Mutating a nanobody against an AraC family regulator from Alkalimarinus

The starting design was a nanobody lying across a mostly helical surface of its target, an AraC family transcriptional regulator from Alkalimarinus. CDR2 and CDR3 made most of the contacts, helped by CDR1 and the framework. All structures and binding outcomes here are computational predictions, and none comes from an assay.

Target sequence: MALDLTFVATKIQLVWREKPETVCCSLSQMAAELKMSRRTLQRKLKEENTCYLSLQDSARLDLTICFLAAGKSVEEISDALGFADRRCFTRAFKRWTGNSPRAYIKQL

Starting nanobody: QVQLQESGGGLVQAGGSLRLSCVASGRTSSNNIYVWFRQAPGKERKFVAAIGNAIILYAESVKGRFTISRDNAKNTVHLQMNSLKPEDTAVYYCHSISRRTFEGYWGKGTQVTVSS

Predicted structure:
């Protein structure tokens, strides 16, 4: 798959693809990684009709499903994604999917 | 609503390479997440690799040797397996999950056998 590096959203996703643990990084931390200001990164994402939180939530969902498939516990996933606790993670997952993490595990 | 068909398995000597393909048909979406699992005889099904929109994840035992990739135009996911070892011998299954409905689907599997 050819990546279009003219989009900052694509650059962010490449960082996450190479280092999935960085999905939890703040907008400011990601801007520093891409060698631009927070404001510049936010502006460029808006020009691409997206925002950092939207991209991050999508990536968090992908990573959650991949970790569940890999057999990681809900607590391990919560910690890896930077949630304050398991309850916060479970609420976010239900918001994203309408289902609990256990619903996916049952299909494995 | 989604059917998955794996291909590309076979017999190969240790150190060799194989490329698996998983073709999805039916109500597919570029937003589906695809996972390769494998199951050796008498063992539980184990995670190999996954690909979503932004995320690629590998099991530690295959990292650096296997590469997962995706061709959305052809609704196909590939698993390039290099530097194969006898312990990679297994039936490899393609799994798809919808991010919107959380429905999961399985292929029937393809046998990979790595001889010494």
């Amino acid at each position: 798959m050819a990546l279009d590096l003219t989009f900052v959203a694509t650059k962010i996703q490449l960082v996450w693809r190479e280092k999935p643990e960085t999905v939890c990084c703040s907008l400011s931390q990601m801007a520093a990684e891409l060698k631009m200001s927070r404001r510049t990164l936010q502006r460029k994402l808006k020009e691409e009709n997206t925002c950092y939180l939207s991209l991050q939530d999508s990536a968090r969902l992908d990573l959650t499903i991949c970790f569940l498939a890999a057999g990681k516990s809900v607590e391990e996933i919560s910690d890896a994604l930077g949630f304050a606790d398991r309850r916060c993670f479970t609420r976010a997952f239900k918001r994203w999917t309408g289902n609990s993490p256990r619903a996916y595990i049952k299909q494995l | 609503q989604v059917q998955l068909q794996e291909s590309g398995g076979g017999l190969v000597q240790a150190g060799g390479s194989l490329r698996l393909s998983c073709v999805a048909s039916g109500r597919t979406s570029s937003n589906n997440i695809y996972v390769w699992f494998r199951q050796a005889p008498g063992k539980e099904r184990k995670f190999v690799a996954a690909i979503g929109n932004a995320i690629i994840l590998y099991a530690e035992s295959v990292k650096g040797r296997f590469t997962i990739s995706r061709d959305n135009a052809k609704n196909t996911v590939h698993l390039q397996m290099n530097s194969l070892k006898p312990e990679d011998t297994a039936v490899y299954y393609c799994h798809s999950i919808s991010r919107r409905t959380f429905e999961g689907y399985w292929g029937k599997g393809t046998q990979v056998t790595v001889s010494s």

Residues are numbered sequentially along each chain, without an antibody scheme. Binder positions 31 and 33 lay in CDR1, 50 to 57 in CDR2, and 95 to 104 in CDR3. Mutations always refer to the binder, and the residues they contact belong to the target. Each candidate was made from the best design so far, the baseline, and compared with it.

The first candidate was I55V/I56Y/F102N/E103S. Ile55 had touched target Trp16, Asp62 and Leu63, Ile56 met Arg17, and Glu103 grazed Gln107. Phe102 sat among target Ile65, Phe93, Thr97 and Tyr104. Under these mutations, predicted binding was worse. Val55 lost Trp16, while Asn102 hydrogen-bonded to the Thr97 backbone but left Ile65 and Phe93. Reduced nonpolar contact probably contributed.

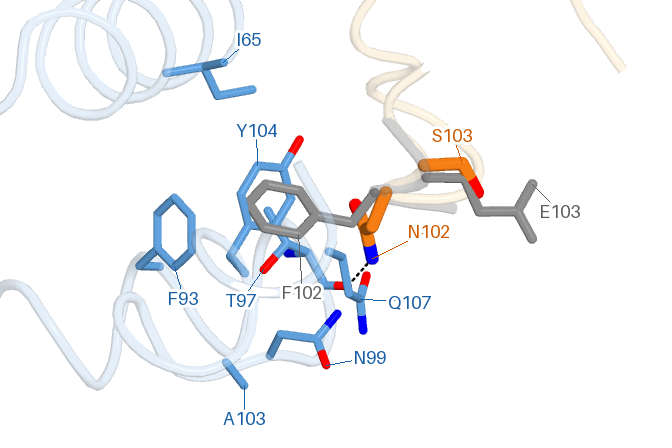
F102N/E103S near target Ile65, Phe93 and Gln107, with old side chains gray, new ones orange and target residues blue. Each close-up shows one of several predicted models, with close polar atoms joined by dashes; the text counts only contacts that most of the models share.

In G52L/R99H/T101S/E103A, the outgoing Arg99 had formed a salt bridge with target Asp62 and a hydrogen bond with Ser58. Gly52, Thr101 and Glu103 only brushed the target. The predicted binding verdict was steady, and the baseline stayed. His99 lost both polar links, but Leu52 settled against Asp62 and Ile65, and binder Asn53 bonded Asp62 through its side chain, possibly compensating.

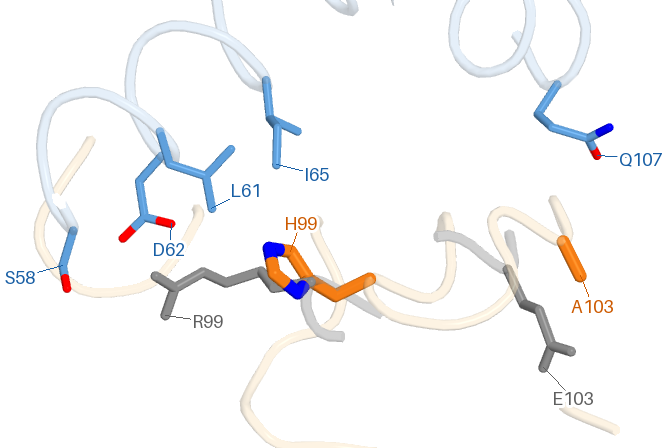
R99H/E103A with target Ser58, Asp62 and Gln107.

I33V/G52K/N53E/G104H altered Ile33, resting on target Asp62 and Ile65, and Gly52, just reaching Asp62. Asn53 had made backbone hydrogen bonds to Arg17 and Asp62, and Gly104 to Gln107. With the binder so modified, its predicted affinity fell. Lys52 gained a salt bridge to Asp62, but Glu53 disengaged and His104 traded the backbone bond for packing. The lost bonds may have outweighed the new charge pair.

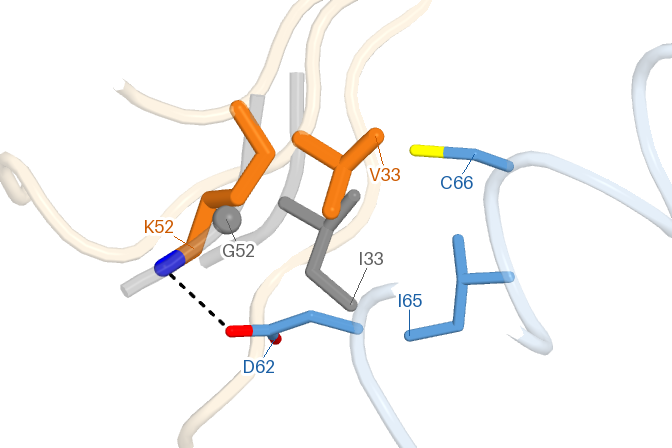
I33V/G52K with target Asp62, Ile65 and Cys66.

R99N/G104L replaced the arginine paired with target Asp62 and the glycine bonded to Gln107. Modelled binding deteriorated. Binder Asn99 reached Asp62 with only a neutral hydrogen bond, and the backbone bonds from positions 102 and 104 to Gln107 both vanished. A side chain at 104 may have crowded that stretch.

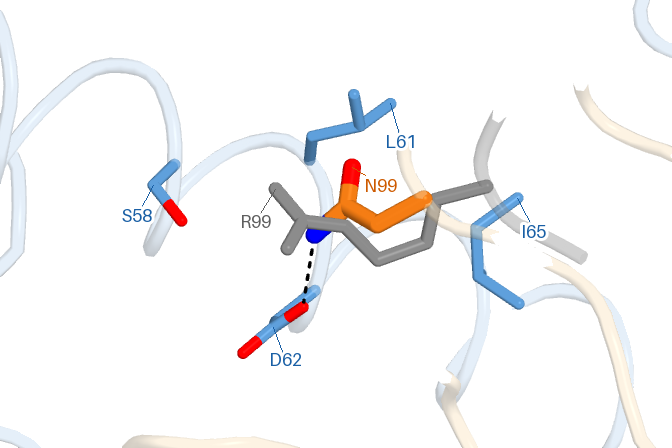
R99N with target Ser58, Leu61 and Asp62.

N53L/A54S/R100Y/F102L changed Asn53 and Ala54, which lay by target Gln13, Arg17 and Asp62, along with the unengaged Arg100 and the Phe102 beside Phe93. Under this set, predicted binding was better, and it became the baseline. Ser54 made a backbone-to-backbone bond with Arg17, Tyr100 skimmed Thr97, and Leu102 kept Ile65, Phe93 and Thr97. Leucine apparently sufficed for that patch, though no mutation could be credited alone.

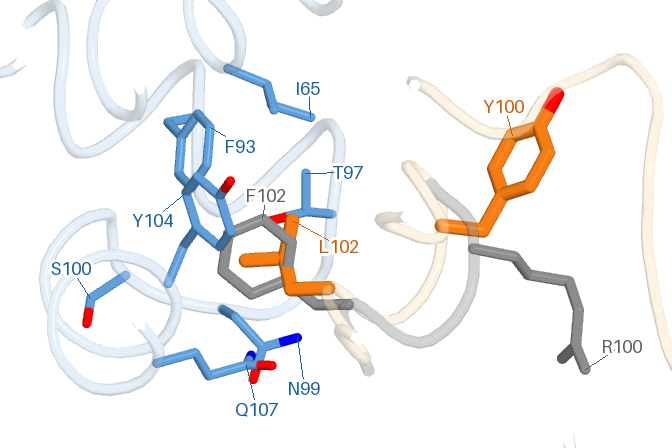
F102L/R100Y with target Ile65, Phe93 and Thr97.

G52A/R99K concerned the glycine grazing target Asp62 and the arginine contacting Ser58, Leu61 and Asp62. The computed verdict was improved binding, so both mutations were carried forward. Ala52 leaned on Asp62 and bonded Arg17 through its backbone, while Lys99 preserved the salt bridge and added packing against Ser58. A snugger fit around Asp62 was a plausible cause.

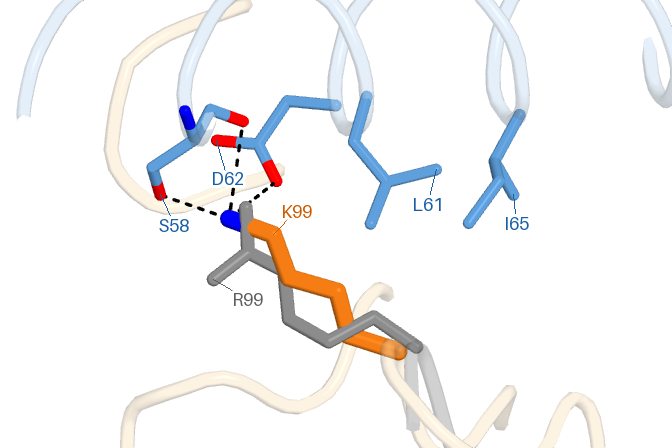
R99K with target Ser58, Leu61 and Asp62.

A50V/A52G/K99T/L102Q replaced Ala50, against target Cys66, and Ala52, Lys99 and Leu102, which held Arg17, Asp62 and Phe93 respectively. Predicted affinity fell sharply. Val50 kept Cys66, but the backbone bonds from positions 52 to 54 to Arg17 disappeared, Thr99 lost the salt bridge, and polar Gln102 left Ile65 and Phe93. Several anchors seemingly weakened together.

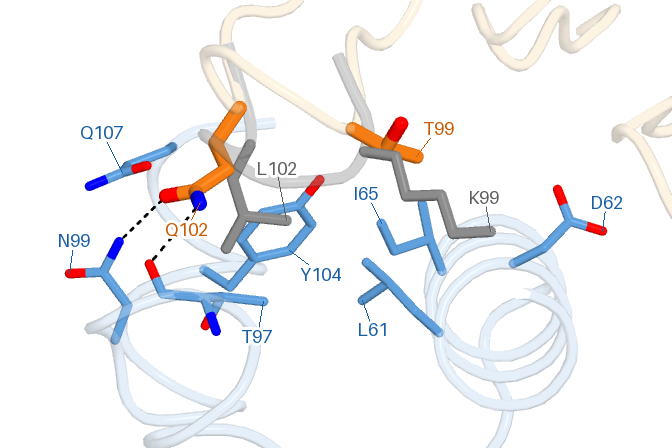
L102Q/K99T with target Asp62, Ile65 and Thr97.

Before H95Y/I97Y/Y100L/L102H, His95 hydrogen-bonded to target Tyr104, Ile97 touched Ile65 and Tyr104, Tyr100 met Leu61, and Leu102 reached Phe93. Modelled binding afterward remained comparable, and the baseline stood. Tyr95 and Tyr97 preserved their predecessors' contacts, and Leu100 lost Leu61. His102 gave up Phe93 but bonded the Trp96 backbone, perhaps an even exchange.

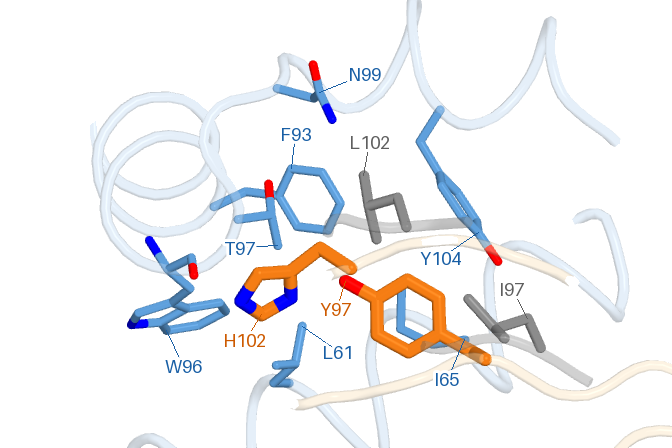
L102H/I97Y with target Ile65, Phe93, Trp96 and Tyr104.

H95V/K99E exchanged the histidine bonded to target Tyr104 and the lysine paired with Asp62. Under this pair, binding was predicted to be worse. Val95 made no stable contact, and Glu99 put a negative charge beside Asp62, probably turning attraction into repulsion.

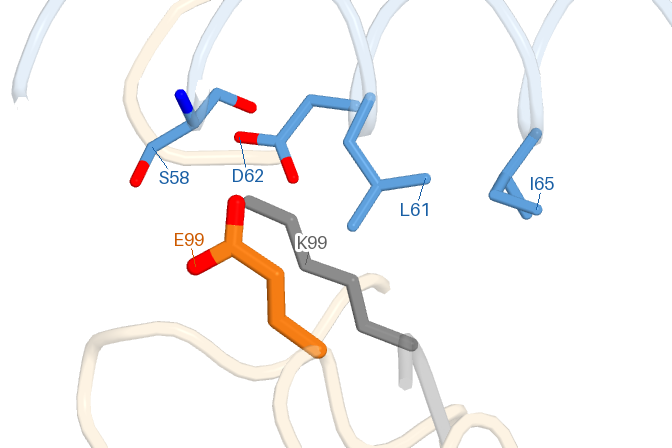
K99E with target Ser58, Leu61 and Asp62.

I55R/K99R changed Ile55, lying against target Asp62, Leu63 and Cys66, and Lys99, bonded to Ser58 and Asp62. The predicted verdict was weaker binding. Arg99 kept the salt bridge but lost the Ser58 bonds. Arg55 stretched to Pro20 and Phe67, bringing a charge into largely nonpolar surroundings, where shedding water is costly. Either could have mattered.

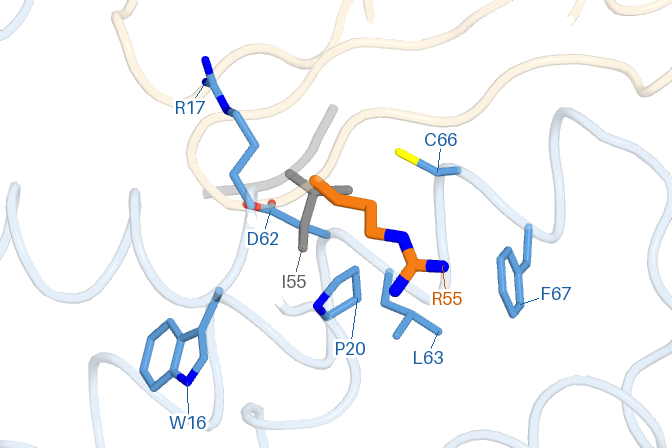
I55R with target Pro20, Leu63, Cys66 and Phe67.

I33L/I56V/L57T/L102P altered Ile33 on target Ile65, Ile56 on Arg17, Leu57 on Cys66 and Phe67, and Leu102 on Ile65 and Phe93. Computed affinity dropped. Leu33 and Val56 stayed engaged, but Thr57 lost Phe67. Pro102, which has no backbone NH, lost the Gln107 bond and left Phe93. Both changes probably loosened the fit.

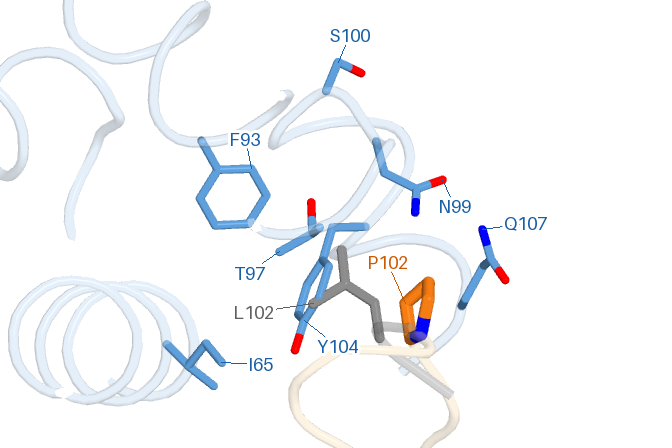
L102P with target Phe93, Tyr104 and Gln107.

In I33Q/L53F/H95K/Y100P, the outgoing residues had contacted target Ile65, Arg17, Tyr104 and Leu61, respectively. Predicted binding deteriorated greatly. Gln33 found backbone bonds to Asp62 and Cys66, and Phe53 reached Gln13. However, binder positions 95 and 97 both lost Tyr104, Pro100 lost Leu61, and Ser54 lost its Arg17 bond, suggesting that both CDR2 and CDR3 were unsettled.

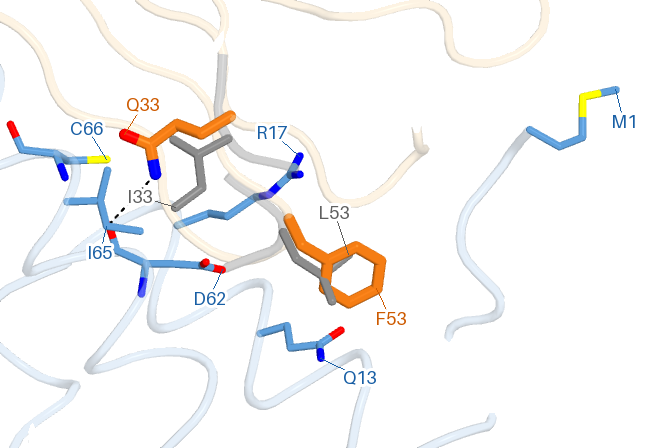
I33Q/L53F with target Gln13, Arg17, Asp62 and Cys66.

I51F/I55T/H95R/L102F involved Ile51, grazing target Arg17, Ile55 by Leu63, His95 bonded to Tyr104, and Leu102 by Phe93. Under these mutations, predicted binding was essentially unaffected, and none was kept. Thr55, branched like isoleucine, retained its neighbors and bonded the Leu63 backbone. Phe51 rested against Arg17 and Phe102 against Phe93 and Tyr104, perhaps offsetting the bond that Arg95 lost.

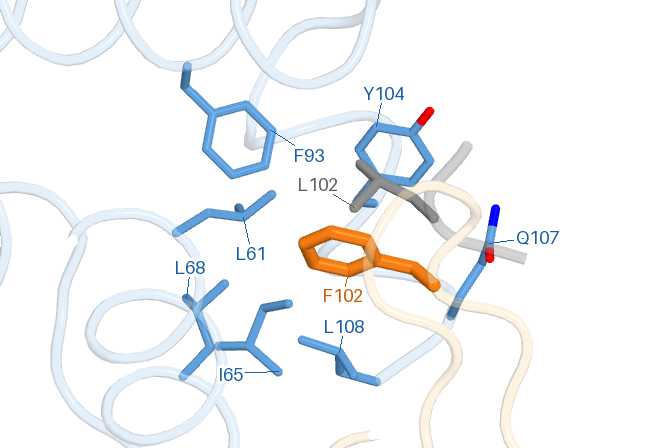
L102F with target Phe93, Tyr104 and Gln107.

N31D/S54N/S98H/T101A changed Ser54, which touched target Ala59 and made backbone bonds to Arg17 and Asp62, plus three residues with little or no contact. The modelled verdict was improved binding, making this the baseline. Asn54 hydrogen-bonded to Gln13, Ser58 and Asp62 and nestled against Trp16 and Ala59. Its amide, both donor and acceptor, was the likeliest contributor because the other new residues stayed off the target, though it was never tested alone.

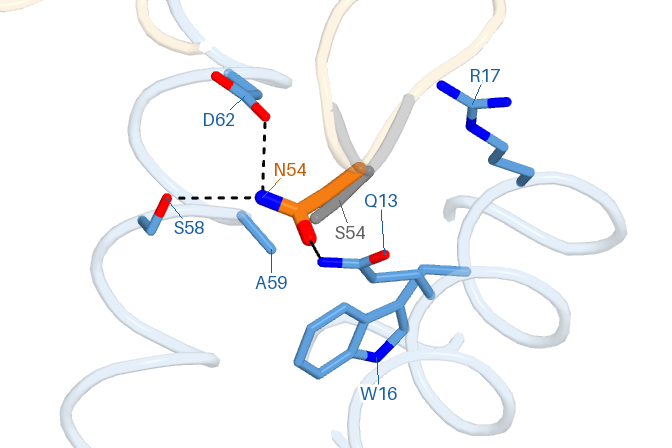
S54N with target Gln13, Trp16, Ser58 and Asp62.

I33V/I55F/I56L/H95P replaced Ile33 on target Asp62 and Ile65, Ile55 between Pro20 and Leu63, Ile56 on Arg17, and His95 on Tyr104. Predicted affinity fell steeply. Leu56 and Pro95 lost contact. Phe55 spread to Trp16, Val23 and Ala59, while binder Asn54 lost Trp16 and Ser58, as though the ring had displaced it.

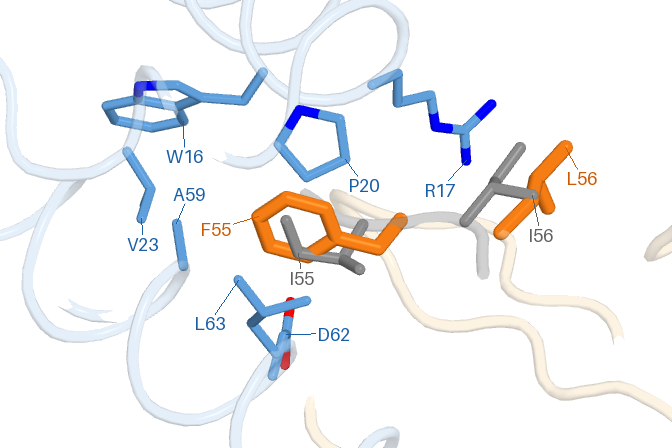
I55F/I56L with target Trp16, Arg17, Val23 and Leu63.

I55H/H95Y/L102V/G104H changed residues contacting target Leu63, Tyr104, Phe93 and Gln107, respectively. Computed binding deteriorated markedly. His55 bonded the Ala59 backbone, but binder Asn54 lost Gln13 and Trp16, again suggesting crowding by a ring. Tyr95 lost Tyr104, the shorter Val102 left Phe93, and neither Val102 nor His104 kept a backbone bond to Gln107.

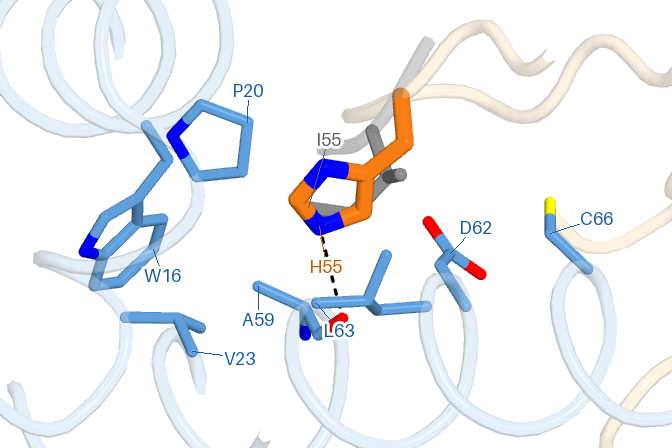
I55H with target Trp16, Pro20, Ala59 and Leu63.

I55F/L102K substituted the isoleucine against target Leu63 and Cys66 and the leucine against Phe93 and Thr97. Under this pair, predicted binding was far worse. Phe55 again touched more of the target, yet lost Cys66, and binder Asn54 lost its Gln13 bond. Lys102 abandoned Phe93. Ring bulk and a charge at a nonpolar patch may both have hurt.

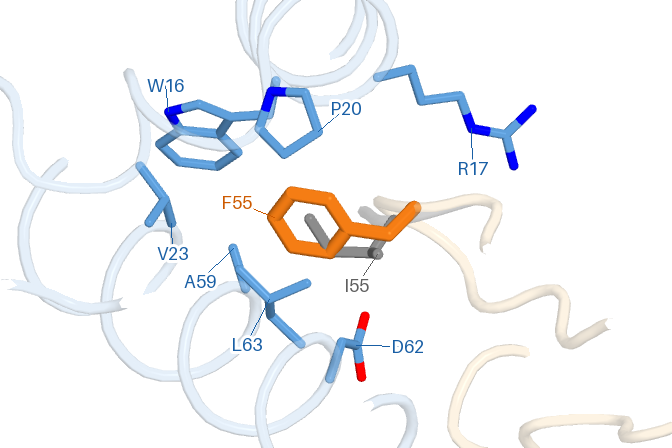
I55F with target Trp16, Pro20, Val23 and Leu63.

L53F/N54R/K99H/G104E altered Leu53, bonded to target Arg17, Asn54 and Lys99, both bonded to Ser58 and Asp62, and Gly104, bonded to Gln107. The predicted verdict was much weaker binding. Arg54 gained a salt bridge to Asp62 as His99 lost one, but the hydrogen bonds to Gln13, Ser58 and Gln107 at the mutated positions disappeared. Relocating the charge apparently could not replace that network.

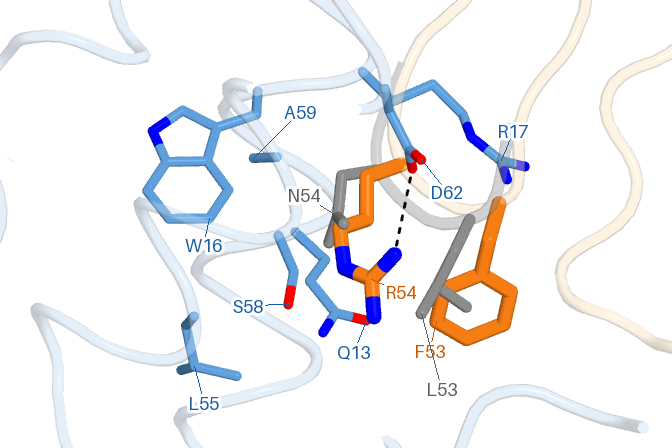
N54R/L53F with target Gln13, Arg17, Ser58 and Asp62.

I51V/Y100R/L102K/G104K replaced Ile51, brushing target Arg17, Tyr100 on Leu61, Leu102 on Phe93 and Thr97, and Gly104 at Gln107. Modelled affinity fell. Lys104 bonded the backbone of Gln107 and Leu108, but the other three new residues made little or no contact. Lost nonpolar packing probably outweighed those bonds.

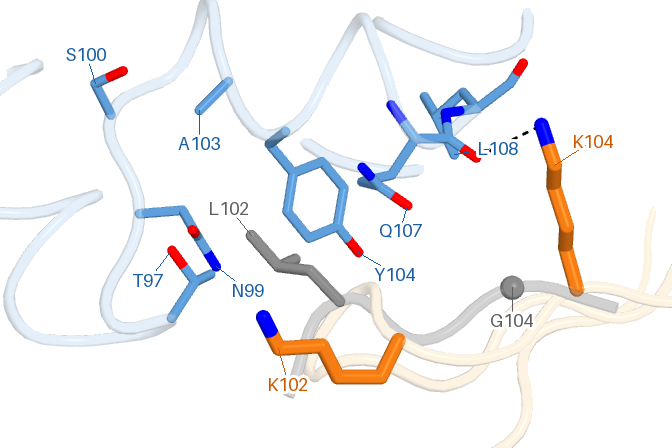
L102K/G104K with target Thr97, Gln107 and Leu108.

The best design therefore carried N31D/G52A/N53L/A54N/S98H/R99K/R100Y/T101A/F102L. It had a confidently modelled interface and was predicted to bind far better than the start.

Final nanobody: QVQLQESGGGLVQAGGSLRLSCVASGRTSSDNIYVWFRQAPGKERKFVAAIALNIILYAESVKGRFTISRDNAKNTVHLQMNSLKPEDTAVYYCHSIHKYALEGYWGKGTQVTVSS

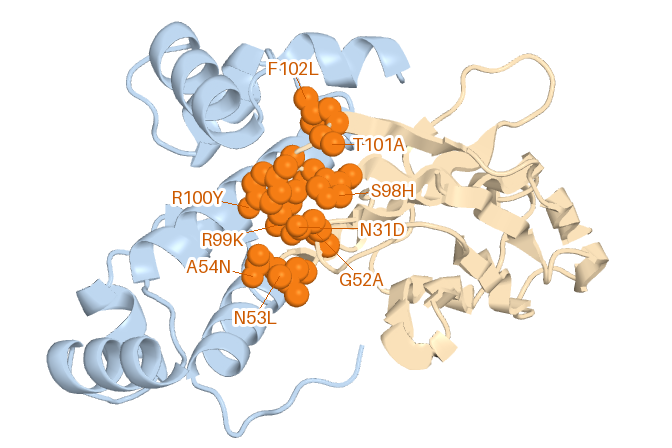
The final complex, with the target pale blue, the binder pale orange and side chains that differ from the start as orange spheres.

Because mutations came in groups, the preferences at single positions remain inferences. The predictions favored a binder that surrounded target Asp62, with lysine at 99 supplying a salt bridge, asparagine at 54 linking Gln13, Ser58 and Asp62, and alanine at 52 beside it. They also favored nonpolar cover from binder Ile33, Ile55 and Leu57 along the helix bearing target Leu63, Ile65 and Phe67, with Ile56 against Arg17. Position 55 seemed to need a compact side chain, with threonine tolerated. In CDR3, the favored arrangement put leucine at 102 against target Phe93, although phenylalanine and histidine were tolerated, tyrosine at 100 against Leu61, and histidine at 95 against Tyr104, although that bond was not indispensable. Glycine at 104 kept a backbone bond to Gln107, and every candidate replacing it had weaker predicted binding.

The predictions disfavored rings or arginine at binder position 55, phenylalanine at 53, a negative charge at 99, and lysine, amides, valine or proline at 102. Added contacts seldom helped when they came at the expense of the hydrogen bonds around target Asp62 or the packing beside them.